Designing a minibinder against H+-ATPase subunit E/Vma4

The surface that the binder covers is almost entirely helical. A long target helix offers tyrosines and other hydrophobic side chains among charged ones, and helical stretches later in the chain add a patch rich in leucine and isoleucine. The target is H+-ATPase subunit E/Vma4 from Dethiosulfatibacter aminovorans, possibly just one domain of it, and the binder is a three-helix protein of 64 residues.

Target sequence: MVLEKHSSENKIKLRELEKKYDEMMEELEKKALEEDEKYFEKMRKKGNLEGKKIISKAKVSYQNEILVTKSRMLDSFNEYLLEKIQEYIESDNYDSWFLENLEEAGGNFSEDDKLRIIMRENDRKYLDGSEMTVEISDEVLGGFYIIANEKVKYDYSIEGKIMEASDYIGCLILKLMTNKAGEGHECK

Starting binder sequence: MLLDLIEELVKEYAKVFKEFVKNDGKIDESNPIGKRFYDDAKKLYKILKKAEKKGFDPDELLLQ

Predicted starting complex, target first:
């Protein structure tokens, strides 16, 4: 009776120890799996961030190369434009353009305004019979400037028109080079 | 009149690049506008082709 009772109690204790061991091993395995999952998720996030950095750097690099090349193309176009403008200035169309702008400018001032006009020498002929003060400048490509009341300068020059249109010209060139991307985009 | 001239010249200039792309990066040397600008058009074409191979949209890059 006593020996069987002790033997039965030892079997119960052994089973409890085995159960505790199994529970501890399960907990350690669960913890190891959780750490592995945490590590893989961390590495996946790190890889995604590094991938985004590589793509972003490549995009910026292409954008910079394209920007430089676009600037050079615009410079080459401006040289071509200046050659064609010099031909235009020698044409009858320039006569009409000059007189039209002179009339427009005249409509913006009153008889009380003291006006001085700055132009190239060859354009003096458009002011025959005018009492406006004329200043000749070799730096004027075409058109004119008006100095009003010795204080405000108004730009009616060809170079001023080209400068005002510079961003529009660049936008229009690129839009006409691409048929698809410009459909929803407006220049100026 | 001046703006019309500028727009006409822009259209002629833009045609150079489109013809260059259509001819797979070859320039028509009989076109005086094309001969003037072919070095820059060729460079731009190569950059856009490289970017396209990397998965970028060349039209998006060009318009930025």
């Amino acid at each position: 009776m006593v020996l069987e009772k002790h033997s039965s109690e030892n079997k119960i204790k052994l089973r409890e120890l085995e159960k505790k061991y199994d529970e501890m091993m399960e907990e350690l395995e669960k913890k190891a799996l959780e750490e592995d999952e945490k590590y893989f998720e961390k590495m996946r996030k790190k890889g995604n961030l590094e991938g985004k950095k590589i793509i972003s750097k490549a995009k910026v690099s292409y954008q910079n190369e394209i920007l430089v090349t676009k600037s050079r193309m615009l410079d080459s176009f401006n040289e071509y434009l200046l050659e064609k403008i010099q031909e235009y200035i020698e044409s009858d169309n320039y006569d009409s353009w000059f007189l039209e702008n002179l009339e427009e400018a005249g409509g913006n001032f009153s008889e009380d305004d003291k006006l001085r006009i700055i132009m190239r020498e060859n354009d003096r002929k458009y002011l025959d019979g005018s009492e406006m003060t004329v200043e000749i400048s070799d730096e004027v490509l075409g058109g004119f400037y008006i100095i009003a009341n010795e204080k405000v300068k108004y730009d009616y020059s060809i170079e001023g028109k080209i400068m005002e249109a510079s961003d529009y010209i660049g936008c229009l060139i690129l839009k006409l080079m691409t048929n698809k991307a410009g459909e929803g985009h407006e220049c100026k | 009149m001046l703006l019309d001239l500028i727009e006409e010249l822009v259209k002629e200039y833009a045609k150079v690049f489109k013809e260059f792309v259509k001819n797979d990066g070859k320039i028509d040397e009989s076109n005086p506008i094309g001969k003037r600008f072919y070095d820059d058009a060729k460079k731009l074409y190569k950059i856009l082709k490289k970017a396209e191979k990397k998965g970028f949209d060349p039209d998006e890059l060009l318009l930025q």

At the start, binder helix 1 lies against target Phe77, Tyr80, Tyr88 and the patch around Ile169. Helix 2 follows the long target helix from Glu83 back to Tyr62, while a loop and the short helix 3 cover the area near target Lys59 and Ile66.

Nothing here is measured: the structures are predicted, and each effect on binding is a computational judgment drawn from how the modelled interface is rated. Every design is made from, and compared with, the current lead, which is initially the starting binder. Mutations always refer to the binder, and target residues are labelled as such.

1. Phe37Tyr/Phe56Asp/Leu62Gln is predicted to diminish binding. In the loop after helix 2, Phe56 rests against target Ile55, Ala58, Lys59 and Tyr62, whereas aspartate reaches only Lys59. Residue 37 moves from target Tyr80 to Met73, and residue 62 leaves target Leu174 and Thr178 for Ile66 while remaining bonded to Lys70. Losing the loop's aromatic cover is a plausible cause, though the mutations are not separated.

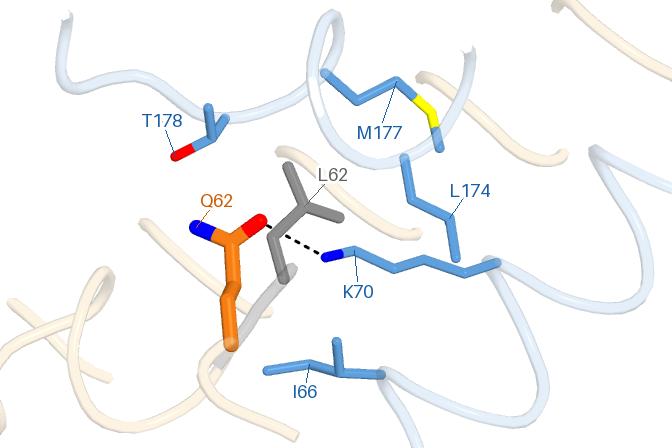
Leu62Gln, with the old side chain in gray, the new one in orange, and target Ile66, Lys70, Leu174 and Thr178 in blue. Dashes in these pictures mark polar contacts in a single prediction; the text counts only contacts that most of the models share.

2. Lys50Glu, in helix 2, leaves predicted affinity about the same, and the current lead stays. Both side chains lean on target Tyr62. The contact probably depends on the hydrocarbon stem they share, so reversing the charge at the tip matters little.

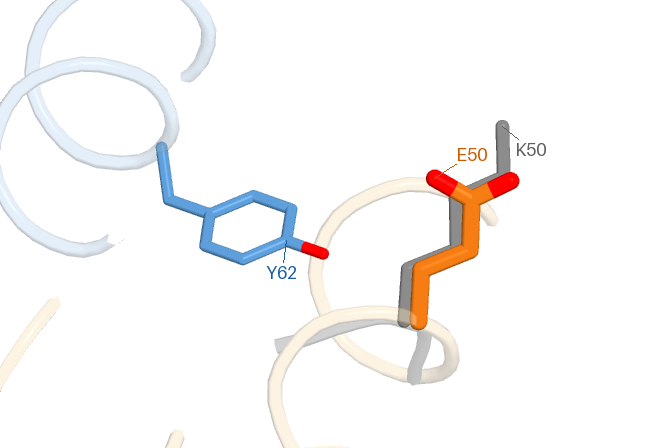
Lys50Glu beside target Tyr62.

3. Lys11Phe/Lys18Ile/Ala51Asn is expected to be a weaker binder. In helix 1, Lys18 hydrogen-bonds to the backbone of target Leu176 and lies against Met177. Isoleucine cannot make that bond and only grazes target Leu176, which may account for the loss. Phe11 gains no more contact than lysine had, and Asn51 still meets target Tyr62.

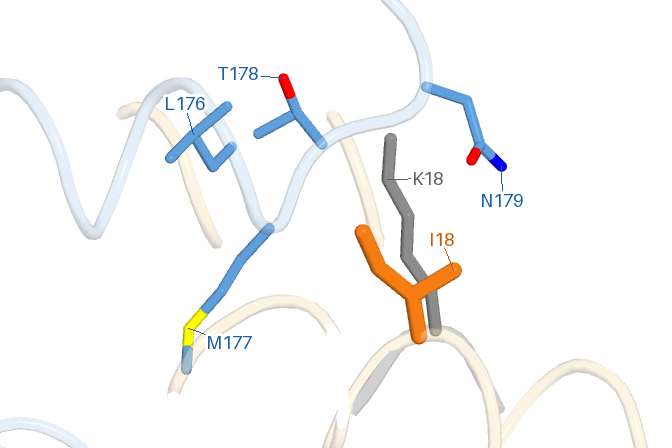
Lys18Ile with target Leu176, Met177, Thr178 and Asn179.

4. With Leu9Met/Leu44Tyr/Leu61Trp, one mutation in each helix, predicted affinity decreases. Met9 keeps the same neighbours, target Phe77, Tyr80, Leu81 and Lys84, and Trp61 adds target Tyr62 and Gln63. Tyr44, however, gives up target Ile66 and Met73 while reaching Met177, and nearby Asp40 also loses contacts. The larger ring may disturb the seating of helix 2, but its effect is not isolated.

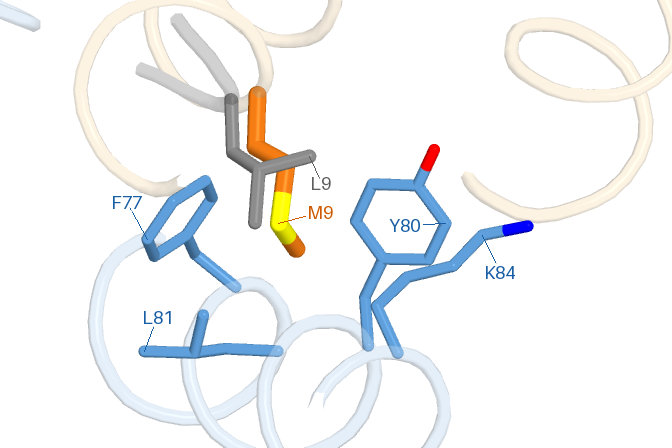
Leu9Met among target Phe77, Tyr80, Leu81 and Lys84.

5. Leu2Ala/Asp40Met/Phe56Tyr brings a large predicted loss. The binder cannot be placed reliably, so only the old contacts offer clues. Alanine shortens a side chain that meets target Tyr88, Trp97 and Lys161. Methionine cannot reproduce the salt bridge from Asp40 to target Arg72, and is a poor substitute in the hydrogen bond to target Ser76. Tyrosine adds a hydroxyl to the loop's ring. Any of these could contribute.

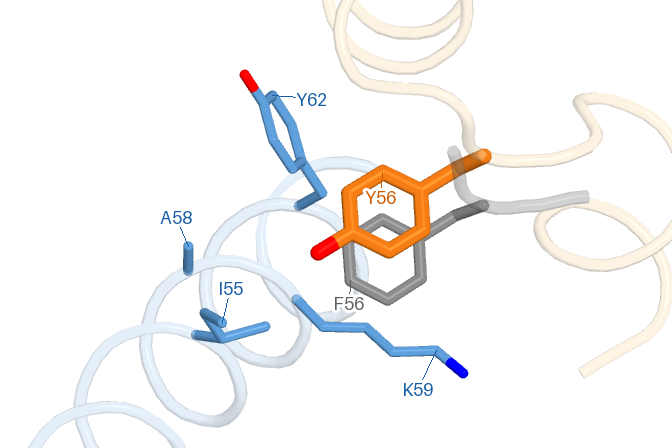
Phe56Tyr with target Ile55, Ala58, Lys59 and Tyr62.

6. Phe37Met, in helix 2, is about level by the score. The ring's contact with target Tyr80 disappears, methionine only brushes target Met73 and Ser76, and Asp40 loses its salt bridge. Neither the ring nor that bridge seems essential in this setting. The mutation is not kept.

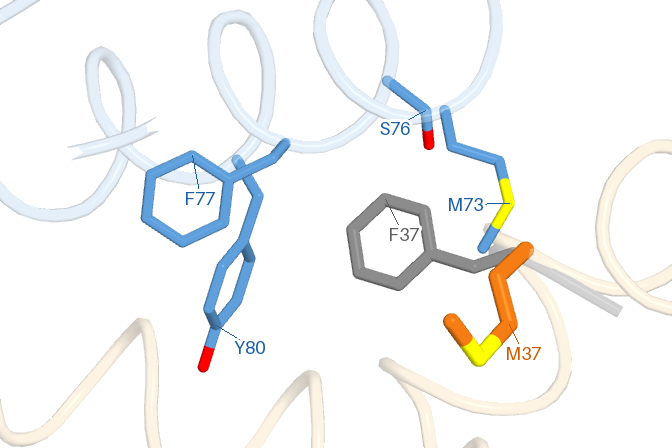
Phe37Met near target Met73, Ser76, Phe77 and Tyr80.

7. Leu2Val/Ile6Ala/Leu62Trp makes little difference to predicted binding and is set aside. The start of helix 1 finds other partners: Val2 trades target Tyr88 and Trp97 for Ile85 and Ile162, Met1 takes over target Tyr88, and Ala6 still reaches target Ile169. In helix 3, Trp62 spreads over target Ile66, Lys70, Met177 and Thr178 and retains the backbone hydrogen bond to Lys70. The new hydrophobic contacts may balance those lost.

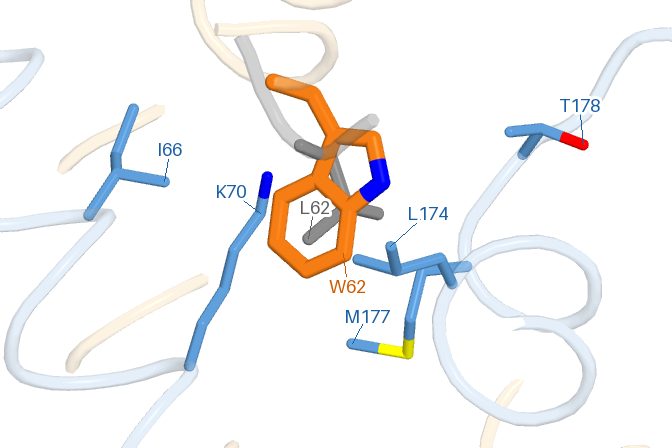
Leu62Trp with target Ile66, Lys70, Leu174, Met177 and Thr178.

8. Asp40Phe/Leu44Lys/Leu62Ile is expected to be a much weaker binder. No dependable arrangement of the complex emerges. Along helix 2, phenylalanine removes the polar partner of target Arg72 and Ser76, while lysine brings a charge to the site where leucine meets target Ile66 and Met73. Both look chemically unsuitable, although the branching change at binder position 62 could also matter.

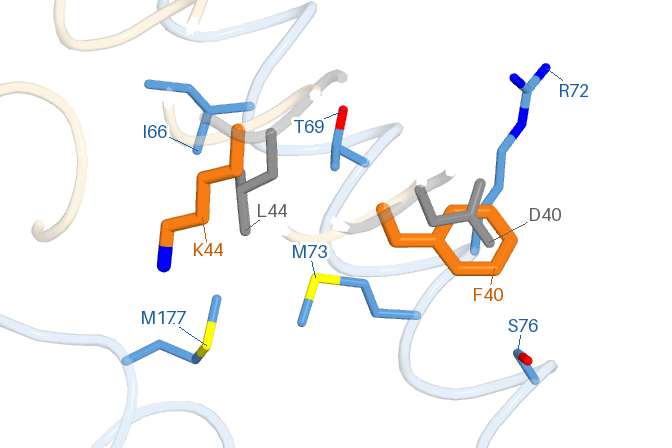
Asp40Phe/Leu44Lys with target Ile66, Thr69, Arg72, Met73 and Ser76.

9. Ile47Thr gives neither a clear predicted gain nor a loss, and is not carried forward. Threonine preserves this helix 2 position's contacts with target Glu65 and Ile66 and adds a hydrogen bond to Glu65. A new hydrogen bond need not help, perhaps because both partners must give up water to form it.

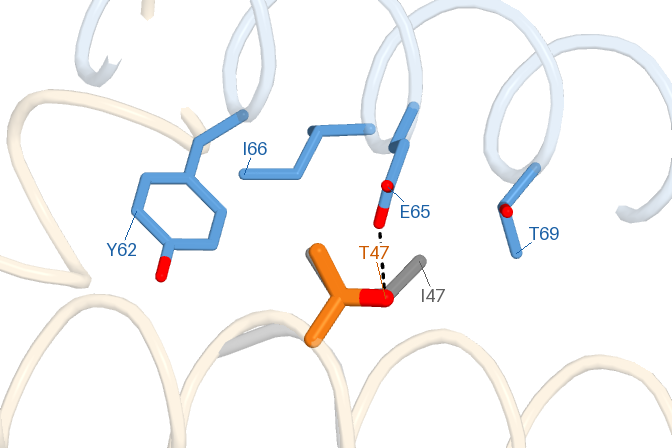
Ile47Thr beside target Tyr62, Glu65, Ile66 and Thr69.

10. For Ile6Val/Lys11Gln/Leu61Val, predicted affinity decreases sharply. Val6 keeps target Ile169 and adds Leu81, Gln11 settles against target Leu176, and Val61 keeps target Ile66 but loses Lys59. Elsewhere, Leu2 parts from target Lys161 and Leu63 from target Leu174. These modest changes do not explain so large a drop.

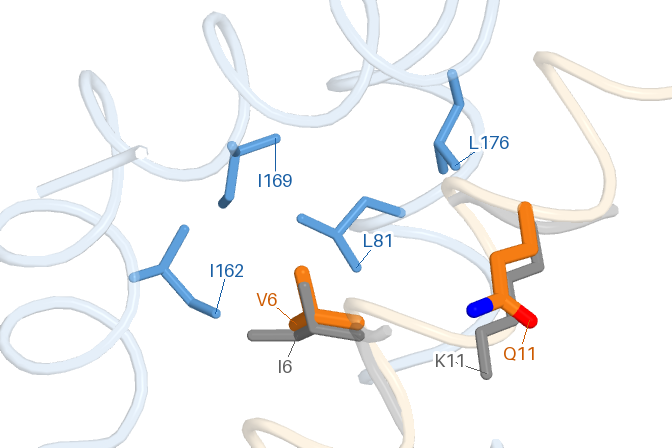
Ile6Val/Lys11Gln with target Leu81, Ile162, Ile169 and Leu176.

11. Val10Lys/Arg36Asn/Phe37Gln is expected to bind about as well as the current lead, which stays. In helix 1, residue 10 turns from target Phe77, Leu172 and Ile173 to Ala165, Tyr168 and Ile169. In helix 2, Asn36 loses the salt bridge to target Glu83, while Gln37 hydrogen-bonds to the backbone of target Met73. That bond and lysine's long, flexible stem may offset the losses.

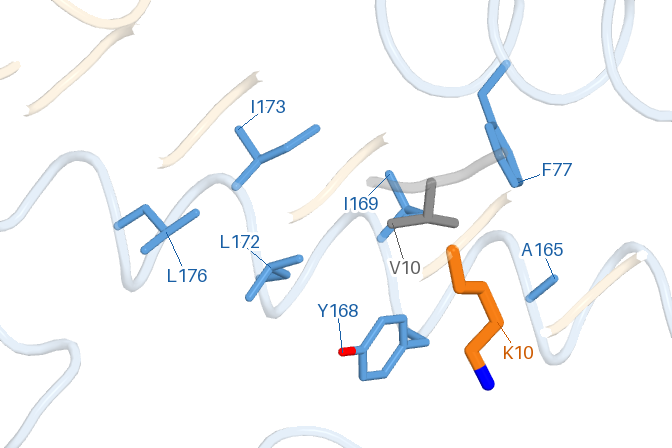
Val10Lys among target Phe77, Ala165, Tyr168, Ile169, Leu172 and Ile173.

12. With Leu2Ile, predicted affinity is essentially unchanged, and leucine is retained. Isoleucine loses target Lys161 but still sits against target Tyr88 and Trp97. These aromatic rings appear to accept either branched hydrocarbon at the start of helix 1.

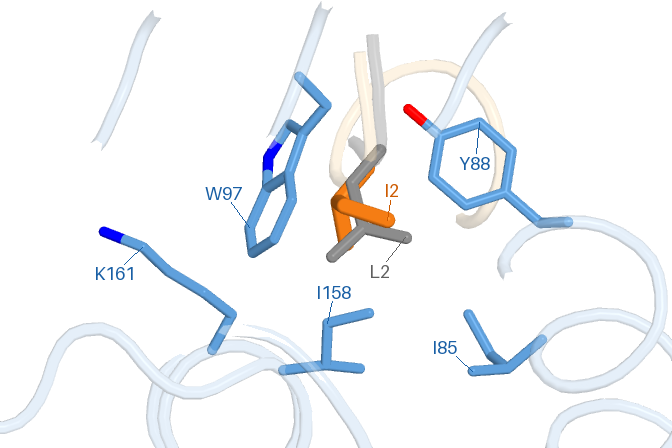
Leu2Ile with target Ile85, Tyr88, Trp97, Ile158 and Lys161.

13. Gln64Thr, at the binder's C terminus, is predicted to have little effect on binding. Glutamine hydrogen-bonds to target Gln63, which the shorter threonine only skims. A bond at a potentially mobile chain end is probably worth little. The starting binder remains the current lead.

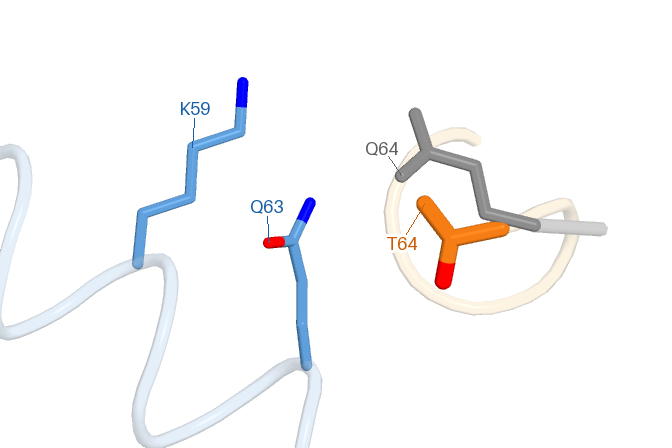
Gln64Thr near target Lys59 and Gln63.

14. Tyr13Ala/Gly34Met/Lys54Asp is predicted to boost binding, and all three mutations enter the current lead. In helix 1, Tyr13 contacts target Met73, Phe77 and Ile173, and alanine gives up nearly all of this. In helix 2, Met34 reaches target Tyr80, where glycine made no lasting contact, and Asp54 adds a hydrogen bond to target Tyr62. Asn31 now bonds to target Glu83 as Arg36 lets go of it. Removing bulk from one helix and adding it to the other may improve the fit, but no single mutation can be credited.

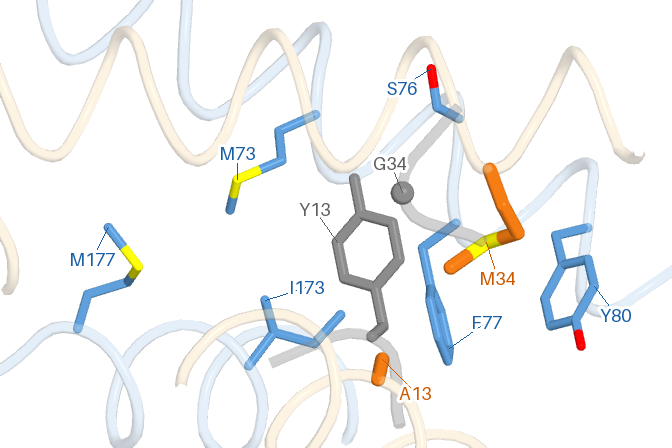
Tyr13Ala/Gly34Met with target Met73, Phe77, Tyr80, Ile173 and Met177.

15. Lys43Gln/Lys49Ile/Leu63Tyr roughly matches the current lead by the score and is not adopted. Gln43 keeps target Thr69 while removing a positive charge near target Arg72, and Ile49 makes no persistent contact. In helix 3, Tyr63 replaces a glancing contact with target Leu174 by bonding to the backbone of target Lys175 and meeting His185. These changes look favorable, so the contacts alone do not explain the tie.

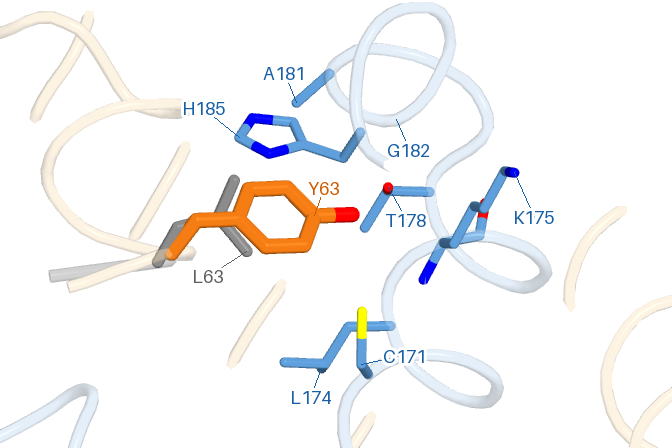
Leu63Tyr with target Leu174, Lys175, Thr178 and His185.

16. Ala51Glu, in helix 2, leaves predicted binding much as it was, so alanine stays. Either residue touches target Tyr62, and new hydrogen bonds elsewhere, including one from Asp59 to target Thr178, bring no clear benefit. The tolerance for a larger polar residue hints that Ala51Asn was not the main problem in design 3.

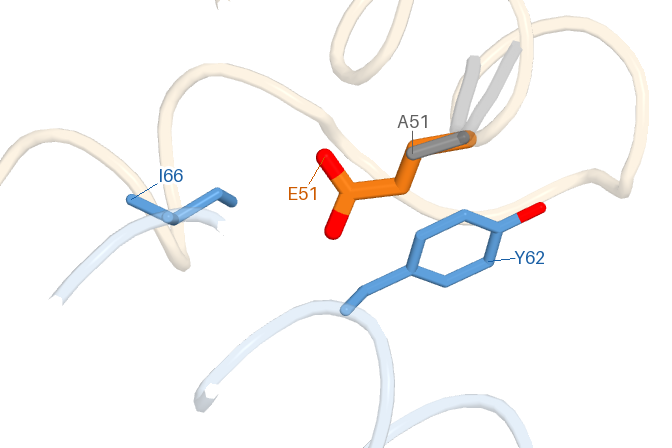
Ala51Glu beside target Tyr62 and Ile66.

17. With Leu5Phe, predicted affinity increases, and the mutation joins the current lead. Leucine at this helix 1 position meets only target Tyr88, whereas phenylalanine lies across target Lys84, Ile85, Glu87 and Tyr88. Nearby, Met1 gains target Asn93 and Ser96, and the Leu2 backbone bonds to target Tyr88, although Leu2 loses target Ile85 and Lys161. The gain belongs to this one mutation, probably because a broad ring covers both hydrophobic side chains and the stems of charged ones.

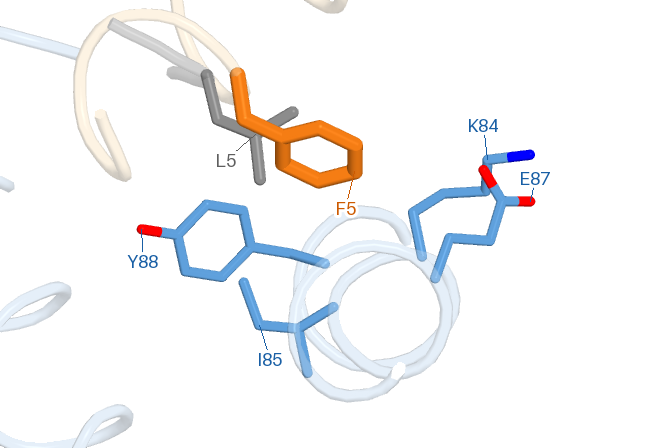
Leu5Phe with target Lys84, Ile85, Glu87 and Tyr88.

18. Leu2Thr/Leu61Met/Leu62Phe is far inferior by the score and is dropped. Leu2 nestles against target Tyr88, Trp97 and Ile158, but threonine holds no stable contact. In helix 3, Met61 leaves target Ile66, and Phe62 reaches target Ile173. The binder shifts, bringing Phe5 to target Met177. Losing a hydrophobic anchor at position 2 would fit designs 5, 7 and 12, though the helix 3 mutations may share responsibility.

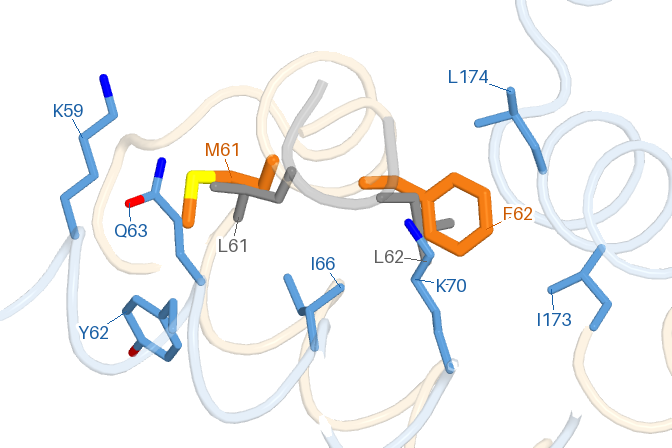
Leu61Met/Leu62Phe with target Lys59, Tyr62, Gln63, Ile66, Lys70 and Ile173.

The best design overall is design 17, which carries Leu5Phe/Tyr13Ala/Gly34Met/Lys54Asp. It is expected to be a much stronger binder than the starting sequence, and its interface is predicted with confidence.

Final binder sequence: MLLDFIEELVKEAAKVFKEFVKNDGKIDESNPIMKRFYDDAKKLYKILKKAEKDGFDPDELLLQ

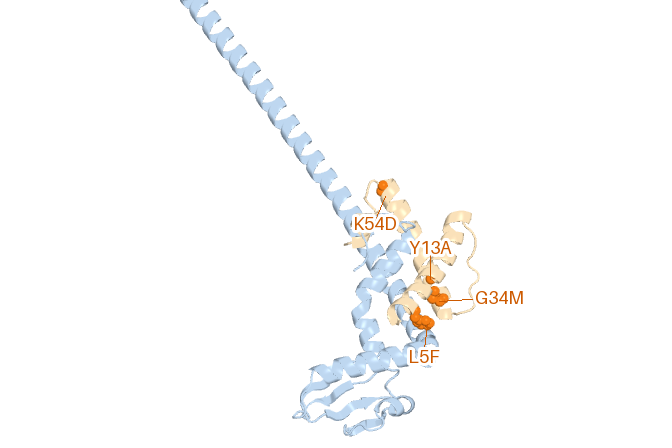
The whole final complex, with the target in pale blue, the binder in pale orange, and side chains that differ from the start as orange spheres.

The predictions favor broad hydrophobic coverage of this target's helices. In binder helix 1, that means a branched hydrocarbon at position 2 and phenylalanine at position 5 around target Tyr88, with Ile6, Leu9 and Val10 continuing the contact face. In helix 2, Met34 covers target Phe77 and Tyr80, and Asp54 bonds to target Tyr62, a pairing favored together with a small residue at position 13. Phe37 also lies against target Phe77 and Met73 in the final complex, although it was replaceable in the starting binder.

The predictions also favor keeping Asp40 opposite target Arg72, Leu44 and Leu61 against target Ile66, and Phe56 over the patch from target Ile55 to Tyr62. Every design that alters one of these fares worse, though always with other mutations present. With the same caution, the changes to avoid are a small or polar residue at position 2, a hydrophobic one at 40, a charged or bulky one at 44, and added polarity at 56. Binder positions 47, 50, 51 and 64 tolerate the polar replacements tried there singly, but an extra hydrogen bond or a changed charge at these sites is not enough for a predicted gain.